# An antibody Fv against ribosomal protein uL30

The target was bacterial large ribosomal subunit protein uL30: MAAQGAKVGRQTRDNGQRTMDGERRVRITLVKSPIGYSQRQKATVRALGLRRLHDTVEQVDTPALRGMIQKVSHLVLVEEVP

The starting Fv was: VH: EVQLVQSGAEVKKPGESLKISCQAFGYSSTYHEIEWIRQMPGQGLEWIGLIIPGIDFTNYNENFKGQATLSADKSSSTAYLQWSSLKASDTAMYFCAREEISYEPIFALVYWGQGTMVTVSS VL: DVVMTQTPLSLPVTPGEPASISCTSGQSVDDSYNGDTLHWYLQKPGQSPKLLIYKASNRFSGVPDRFSGSGSGTDFTLKISRVEAEDVGVYFCSQHLDDVLTFGQGTKLEIK

The two are predicted to dock like this:
Amino acid sequence: MAAQGAKVGRQTRDNGQRTMDGERRVRITLVKSPIGYSQRQKATVRALGLRRLHDTVEQVDTPALRGMIQKVSHLVLVEEVP
Amino acid sequence: EVQLVQSGAEVKKPGESLKISCQAFGYSSTYHEIEWIRQMPGQGLEWIGLIIPGIDFTNYNENFKGQATLSADKSSSTAYLQWSSLKASDTAMYFCAREEISYEPIFALVYWGQGTMVTVSS
Amino acid sequence: DVVMTQTPLSLPVTPGEPASISCTSGQSVDDSYNGDTLHWYLQKPGQSPKLLIYKASNRFSGVPDRFSGSGSGTDFTLKISRVEAEDVGVYFCSQHLDDVLTFGQGTKLEIK
């Protein structure tokens, strides 16, 4: 059952009671140069908003974002923002 | 509730071109790959290629470079497979497939379209 | 490209008996960051393929527990502890290393 415009966080497989009370964000830092890696990995890093080594961005933590992060997990550091 | 819906069956003559579609319904992202696979009658699965629309990335099976072209319309969540100069040996069922978009990605092809049968005959 | 070799290609089985399908690759399909990229699919007659096992050994949601996967690196096995009539179809292994998807040739499981 979808929450009917409810402001309680997203419904997840672990029930929305305790996963999120609102928008959840992660901080992503480019910690390894994408030089020498595949074109997909380079393009993914740029799509995340990371252009130079040590760039940091904050993004809303979504399933789509996690898929991108996992494809470049060897190049980035991910921190959950409290 | 994610569903991939492909365009209908086609009958073609040798030398004609093909354009088939795969529209995604439900949760979607332009940053996840859409795979294309074909299956000739009675045969196994052949990978054609993949496209990731949001980063303008495509990769093709070397055997189909120059014949297959993958594209997408991001606004309609629709991917396309084009095939030039069809031969009788291109008679096959054509599938699109996609991974599940989740917080814990598994990267296996969870969602498959129903298939588009393409028959190429004189 | 990574070549995936399945054996056997044809697998007649008596209902209630176990079945085993092998998938081997010419090189490791382990993605250093995501583990083995080896997956198993079943294509029942007239249907699209459906995911059975992902990352070598994980049963996908809704897959009966008589299906199990094992192996690592280059050698992988799909086992069915007791074959049922509904298990008829073609089983494919796949790998997805370096943005290249490769399928094994398929194993046709038949009753008899």
């Amino acid at each position: 059952m979808a929450a009917q415009g409810a402001k309680v966080g997203r419904q997840t497989r672990d029930n929305g009671q305790r996963t999120m009370d609102g928008e959840r964000r992660v901080r992503i830092t480019l910690v390894k140069s994408p030089i020498g890696y595949s074109q997909r990995q380079k393009a993914t890093v740029r799509a995340l908003g990371l252009r130079r080594l040590h760039d940091t961005v904050e993004q809303v933590d979504t399933p789509a974002l996690r898929g991108m992060i996992q494809k470049v997990s060897h190049l980035v550091l991910v921190e959950e923002v409290p | 509730e994610v569903q991939l819906v492909q365009s209908g069956a086609e009958v073609k003559k040798p030398g004609e071109s093909l354009k088939i579609s795969c529209q995604a319904f439900g949760y979607s992202s332009t940053y996840h790959e859409i795979e294309w696979i074909r299956q000739m009658p009675g045969q196994g699965l052949e990978w054609i290629g993949l496209i990731i629309p949001g980063i303008d990335f495509t990769n093709y099976n070397e055997n189909f470079k120059g014949q297959a072209t993958l594209s997408a319309d991001k606004s309609s969540s629709t991917a396309y497979l084009q095939w030039s100069s069809l031969k009788a040996s291109d008679t096959a069922m054509y599938f699109c497939a996609r991974e599940e978009i989740s917080y814990e990605p598994i990267f296996a092809l969870v969602y498959w379209g129903q298939g588009t049968m393409v028959t190429v005959s004189s | 490209d990574v070549v995936m070799t399945q054996t056997p290609l044809s697998l007649p089985v008596t209902p209630g008996e176990p079945a085993s399908i092998s998938c081997t690759s010419g090189q490791s399909v382990d993605d250093s960051y995501n583990g083995d990229t080896l997956h198993w699919y079943l294509q029942k007659p007239g249907q699209s393929p459906k995911l059975l096992i992902y990352k070598a050994s994980n049963r996908f949601s809704g897959v009966p527990d008589r299906f199990s996967g094992s192996g690592s690196g280059t050698d992988f096995t799909l086992k069915i502890s007791r074959v049922e009539a509904e298990d008829v179809g073609v089983y494919f292994c796949s790998q997805h290393l370096d943005d290249v998807l490769t399928f094994g040739q398929g194993t046709k499981l038949e009753i008899k």

The site lay mainly on two helical stretches of the target, one carrying Arg40, Ala43 and Ala47, the other running from Pro63 to His74, just after the loop residues Asp61 and Thr62. Binder residues are marked HC or LC for heavy or light chain, and unmarked residues belong to the target. Numbering is sequential along each chain. Every structure and effect on binding described here was computed rather than measured.

## Around the edge of the site

The first round put tryptophan in place of HC Ile55, and the model said the interface was much weaker. The isoleucine, in CDR-H2, had rested against Ala43, whereas the variant could not be placed reliably. The indole may have been too bulky.

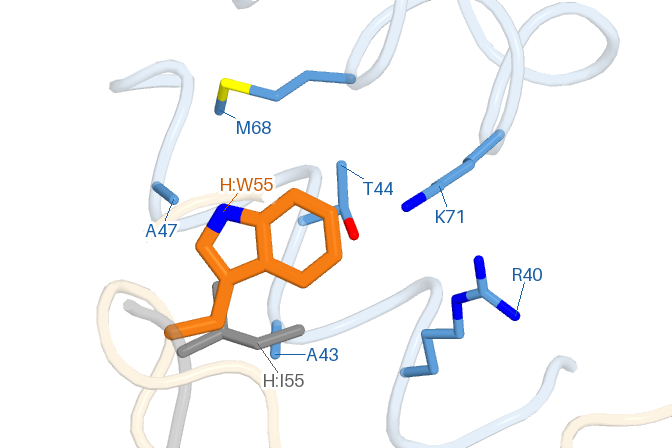
Tryptophan (orange) in place of HC Ile55 (gray), with target residues in blue, including Arg40, Ala43 and Ala47. Throughout, dashed lines are the polar contacts of just the one model drawn; the text follows the consensus of the predictions, so the two can differ.

With lysine in place of HC Phe107, the Fv was predicted to be a far looser partner than the baseline. The CDR-H3 ring had lain against Gln70 and Lys71. Lysine brought a positive charge close to Lys71, probably trading good packing for repulsion.

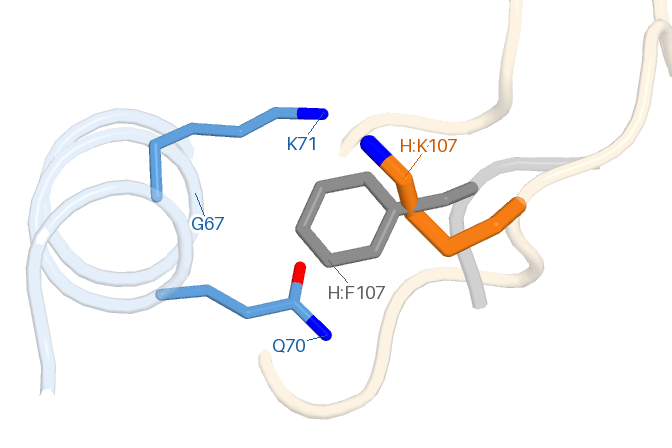
Lysine in place of HC Phe107, with target Gly67, Gln70 and Lys71.

Next came tryptophan in place of HC Tyr27, and computed affinity fell sharply. The CDR-H1 tyrosine had only grazed Thr62, Pro63 and Ala64, and tryptophan grazed Pro63 alone. HC Tyr31 also lost its contact with Ala47, suggesting that the larger ring disturbed the loop.

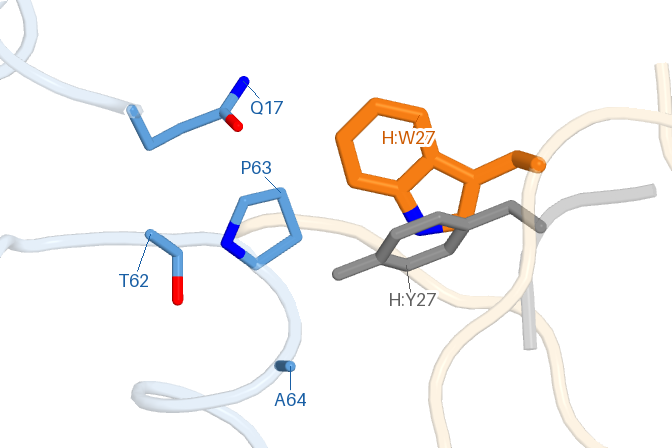
Tryptophan in place of HC Tyr27, with target Thr62, Pro63 and Ala64.

## The surroundings of target Arg40

Proline in place of HC Glu33 impaired predicted binding. The CDR-H1 glutamate had formed a salt bridge with Arg40, which proline scarcely reached. HC Pro105 gained a contact with Gln70, but in this background the exchange apparently did not pay.

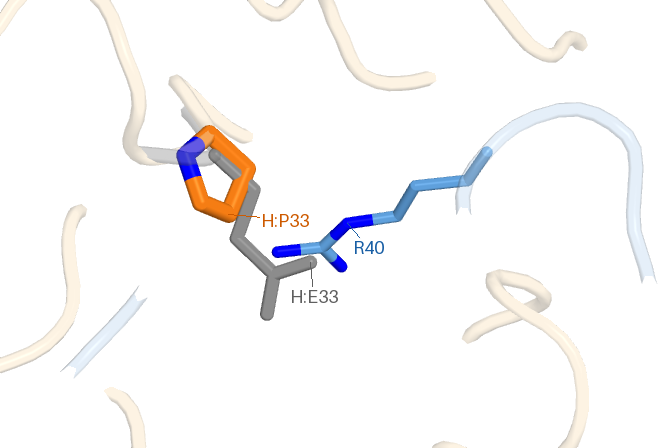
Proline in place of HC Glu33, with target Arg40.

Threonine in place of HC Ile52 greatly weakened the modelled interface. This CDR-H2 isoleucine had leaned on Arg40, and no trustworthy pose emerged without it. Arginine offers a hydrocarbon stem as well as a charge, and a small polar residue may have covered it poorly.

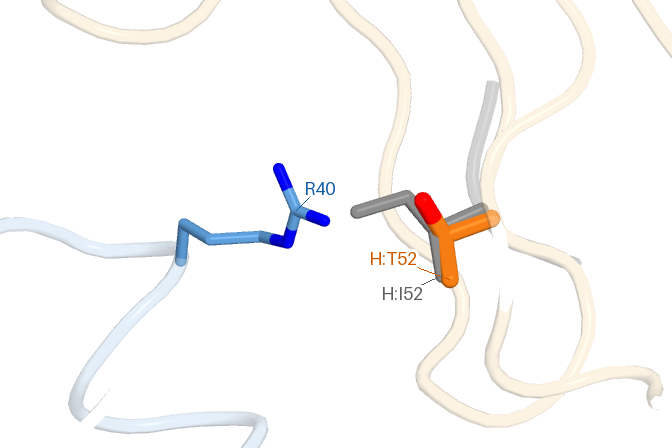
Threonine in place of HC Ile52, with target Arg40.

Given glutamate in place of LC Asp99, the Fv was expected to hold the target far more loosely. The CDR-L3 aspartate had both packed against Arg40 and formed a salt bridge with it, while glutamate kept only the packing. The extra methylene presumably carried the charge out of position.

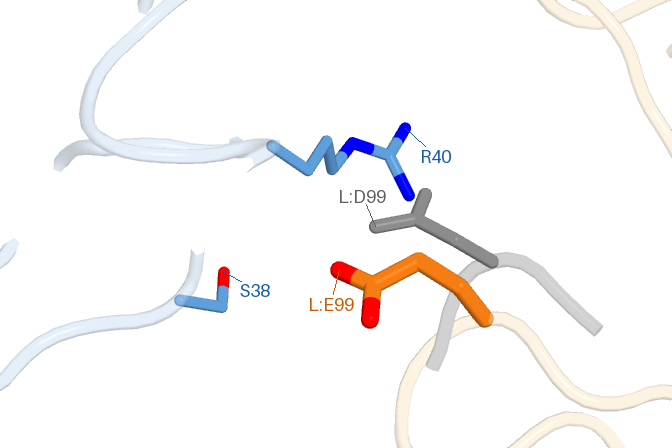
Glutamate in place of LC Asp99, with target Ser38 and Arg40.

## CDR-H3 and CDR-H2 against the helices

For glycine in place of HC Pro105, predicted affinity was far below the baseline. The CDR-H3 proline had brushed Arg66, Gly67 and Gln70. Glycine and HC Tyr103 gained backbone hydrogen bonds to Gln70, and HC Glu99 a salt bridge to Lys71. However, LC Asn34 lost its hydrogen bond to Gln70, HC Tyr103 its packing on Asp61, and HC Tyr31 its contact with Ala47. The proline may have been holding the loop in shape.

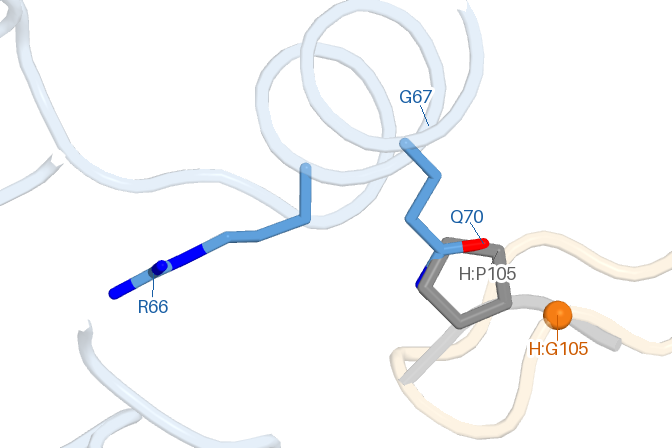
Glycine in place of HC Pro105, with target Arg66, Gly67 and Gln70.

Phenylalanine in place of HC Ile52 severely impaired computed binding. The ring reached Met68 as well as Arg40, but the Fv moved. HC Glu33 and HC Glu99 paired with Lys71 and HC Ile55 met Thr44, while HC Tyr31 left Ala47 and Met68, and HC Ile101 left Ala64. The new contacts seemed a poor substitute for that nonpolar packing.

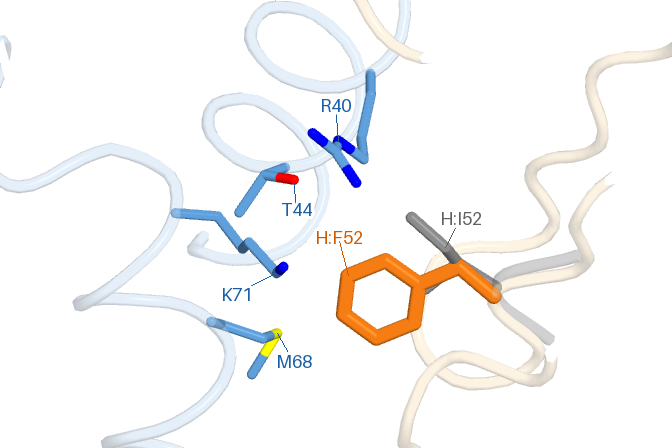
Phenylalanine in place of HC Ile52, with target Arg40 and Met68 and the old binder laid onto the new pose.

Tyrosine in place of HC Pro105 left the interface much weaker, according to the model. The tyrosine found no lasting contact, and the pose changed. HC Glu99 reached Lys71, HC Tyr103 reached Gln70 and HC Phe107 reached Arg40. Meanwhile HC Tyr31 lost Ala47, and HC Tyr103 lost both its packing and its hydrogen bond at Asp61, again suggesting a disturbed loop.

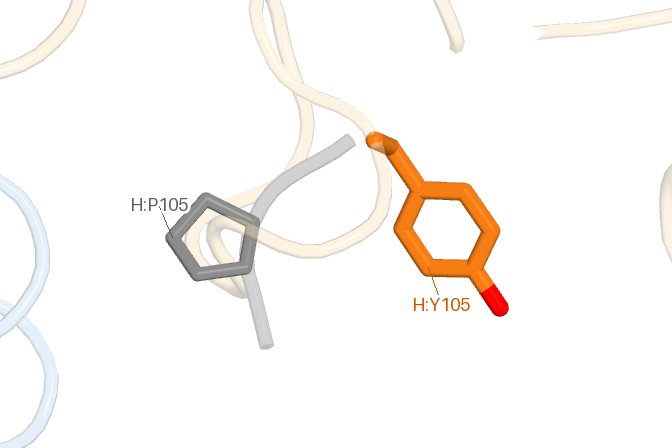
Tyrosine in place of HC Pro105, with the old binder laid onto the new pose.

Leucine in place of HC Pro105 made for a far looser predicted partner. There was no dependable pose from which to read contacts, but a hydrophobic side chain alone apparently could not stand in for the proline ring.

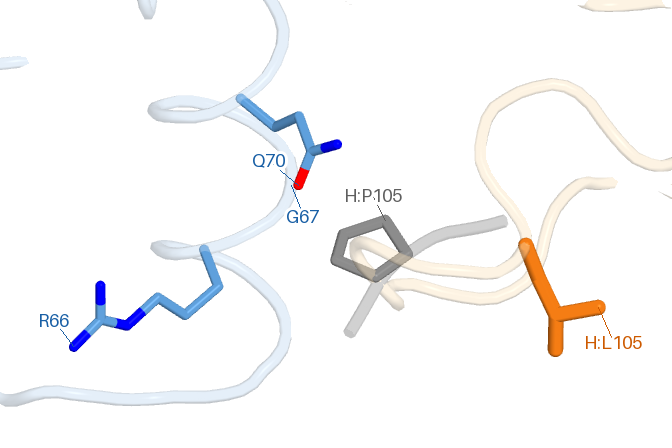
Leucine in place of HC Pro105, laid onto the earlier pose, with target Arg66, Gly67 and Gln70.

With leucine in place of HC Ile55, computed affinity increased, and this variant became the baseline. Both isomers sat against Ala43, so the contacts did not explain the gain. Moving the branch along the side chain may have improved the fit without adding tryptophan's bulk.

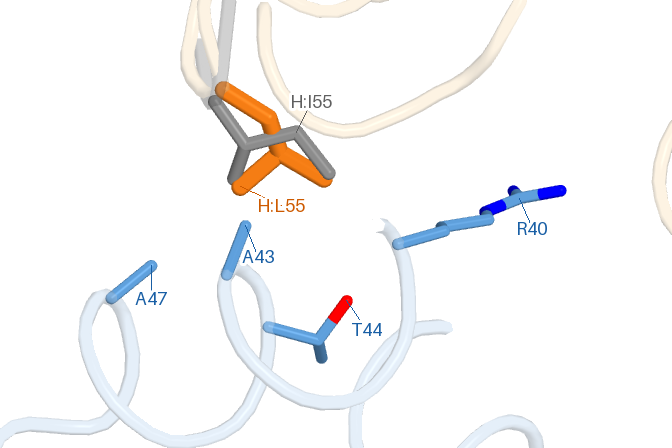
Leucine in place of HC Ile55, with target Arg40, Ala43, Thr44 and Ala47.

Glycine in place of HC Ser102 impaired predicted binding relative to that baseline. Both residues merely skimmed Pro63 and Arg66, yet the Fv shifted. HC Glu99 gained Lys71, HC Tyr103 gained Arg66 and HC Pro105 gained Gln70, while HC Ile101 left Ala64 and LC Asn34 lost its hydrogen bond to Gln70. Extra flexibility in CDR-H3 was a plausible cause.

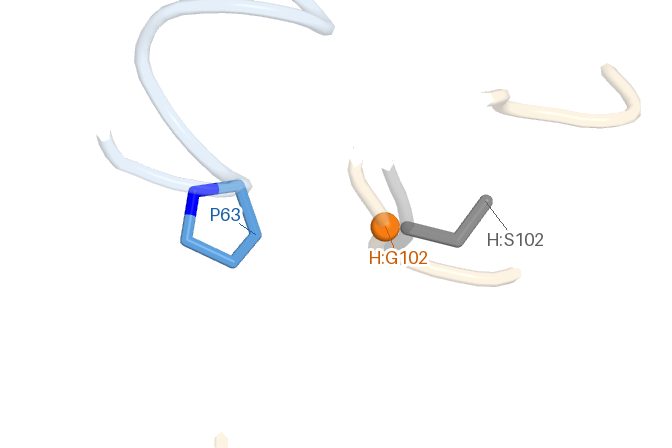
Glycine in place of HC Ser102, with target Pro63 and the old binder laid onto the new pose.

## CDR-H1 facing target Arg40

Tyrosine in place of HC Glu33 weakened the modelled interface by a large margin. The mutation removed an acid that had paired with Arg40, and the complex could not be modelled with confidence. A large ring may not have fitted there.

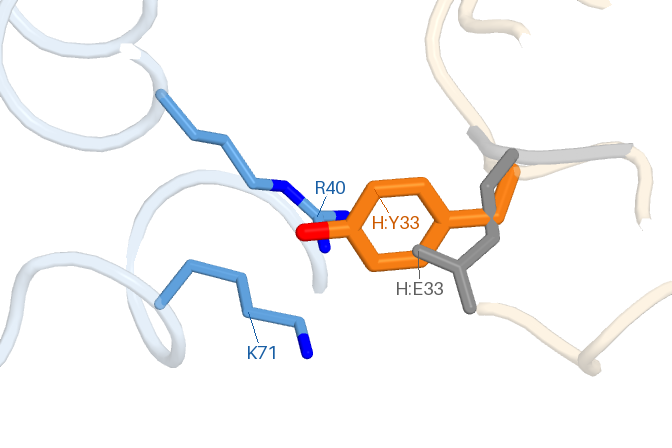
Tyrosine in place of HC Glu33, laid onto the earlier pose, with target Arg40 and Lys71.

When proline in place of HC Glu33 was tried again, now alongside HC Leu55, the Fv was predicted to be a tighter partner and became the baseline. The salt bridge to Arg40 again gave way to a glancing contact, but this time HC His32 gained packing on Gly67. Only HC residue 55 distinguished the two proline variants, so the effect appeared to depend on it, perhaps through how CDR-H1 settled.

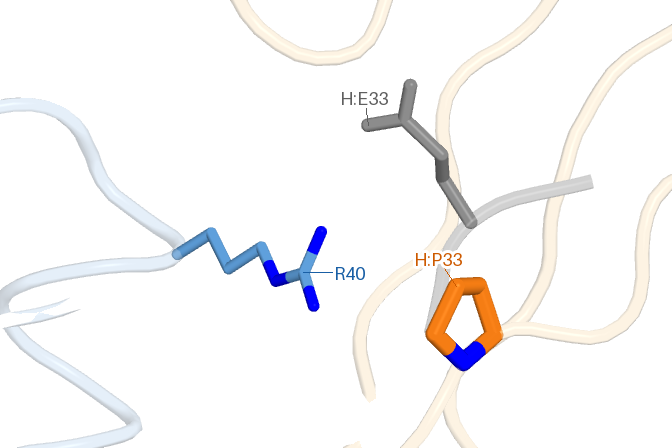
Proline in place of HC Glu33, with target Arg40.

## Along target Gly67 to His74

For alanine in place of HC Pro105, predicted affinity dropped steeply. In this baseline the proline sat against Gly67, and the alanine variant had no reliable placement. Together with glycine, tyrosine and leucine, it pointed to a need for proline's backbone constraint more than for a particular size.

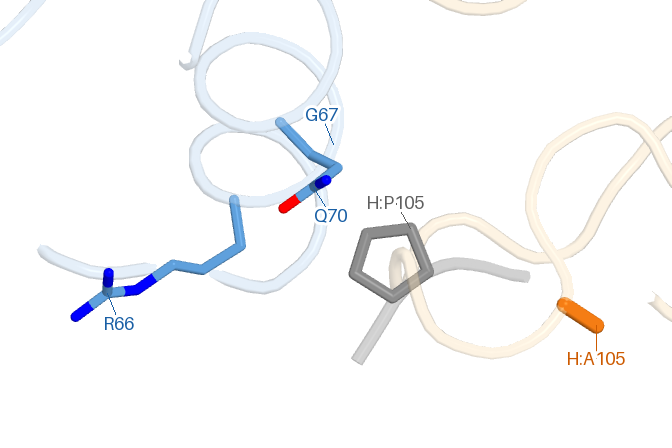
Alanine in place of HC Pro105, laid onto the earlier pose, with target Arg66, Gly67 and Gln70.

Lysine in place of LC Tyr33 left computed binding about the same and was not carried forward. The CDR-L1 tyrosine had rested on His74. In a shifted pose, lysine kept that contact, lay along Lys71 and made a backbone hydrogen bond to Gln70, which may have offset losing the ring.

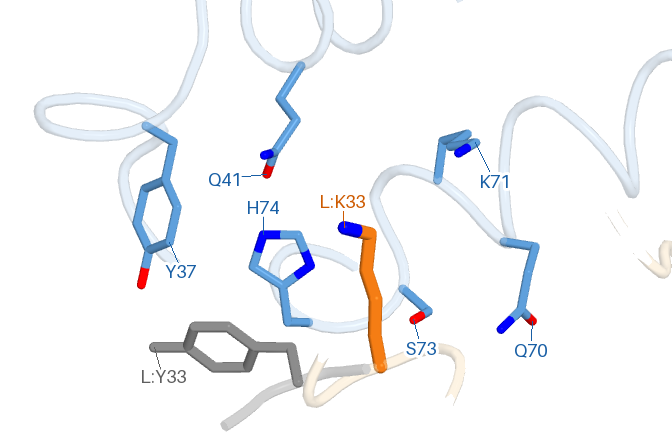
Lysine in place of LC Tyr33, with target Gln70, Lys71 and His74.

## The whole interface

The best design carried leucine in place of HC Ile55 and proline in place of HC Glu33. It had a confidently modelled interface and was predicted to bind better than the starting Fv.

Its sequence was: VH: EVQLVQSGAEVKKPGESLKISCQAFGYSSTYHPIEWIRQMPGQGLEWIGLIIPGLDFTNYNENFKGQATLSADKSSSTAYLQWSSLKASDTAMYFCAREEISYEPIFALVYWGQGTMVTVSS VL: DVVMTQTPLSLPVTPGEPASISCTSGQSVDDSYNGDTLHWYLQKPGQSPKLLIYKASNRFSGVPDRFSGSGSGTDFTLKISRVEAEDVGVYFCSQHLDDVLTFGQGTKLEIK

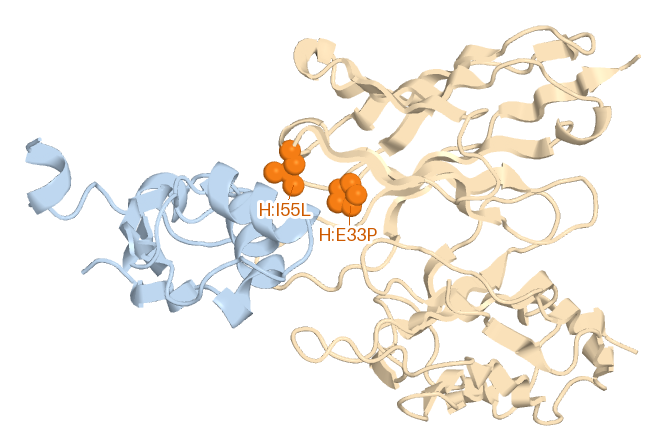
The final complex, with the target pale blue, the binder pale orange, and HC Leu55 and HC Pro33 as orange spheres.

The predictions favored enclosing Arg40 with nonpolar HC Ile52 and HC Phe57 and a short acid, LC Asp99, while a medium aliphatic residue, HC Leu55, covered Ala43. A second acid was dispensable, although proline at HC 33 was preferred only alongside that leucine. HC Tyr31 spanned the two helices at Ala47 and Met68.

Along the other stretch, the favored design relied mostly on aromatic and aliphatic packing. HC Tyr27, HC His32, HC Ile101 and HC Tyr103 covered the surface from Asp61 to Gly67, with both tyrosines hydrogen bonding to target backbone. HC Pro105 lay on Gly67 and HC Phe107 on Gln70 and Lys71, while LC Asn34 hydrogen bonded to Gln70. LC 33 accepted tyrosine or lysine against His74.

The predictions disfavored added aromatic bulk at HC 27, 33, 52 and 55, a small polar residue at HC 52, a longer acid at LC 99, a positive charge at HC 107, glycine at HC 102, and every replacement tried for HC Pro105. New salt bridges to Lys71 never made up for the established contacts lost alongside them.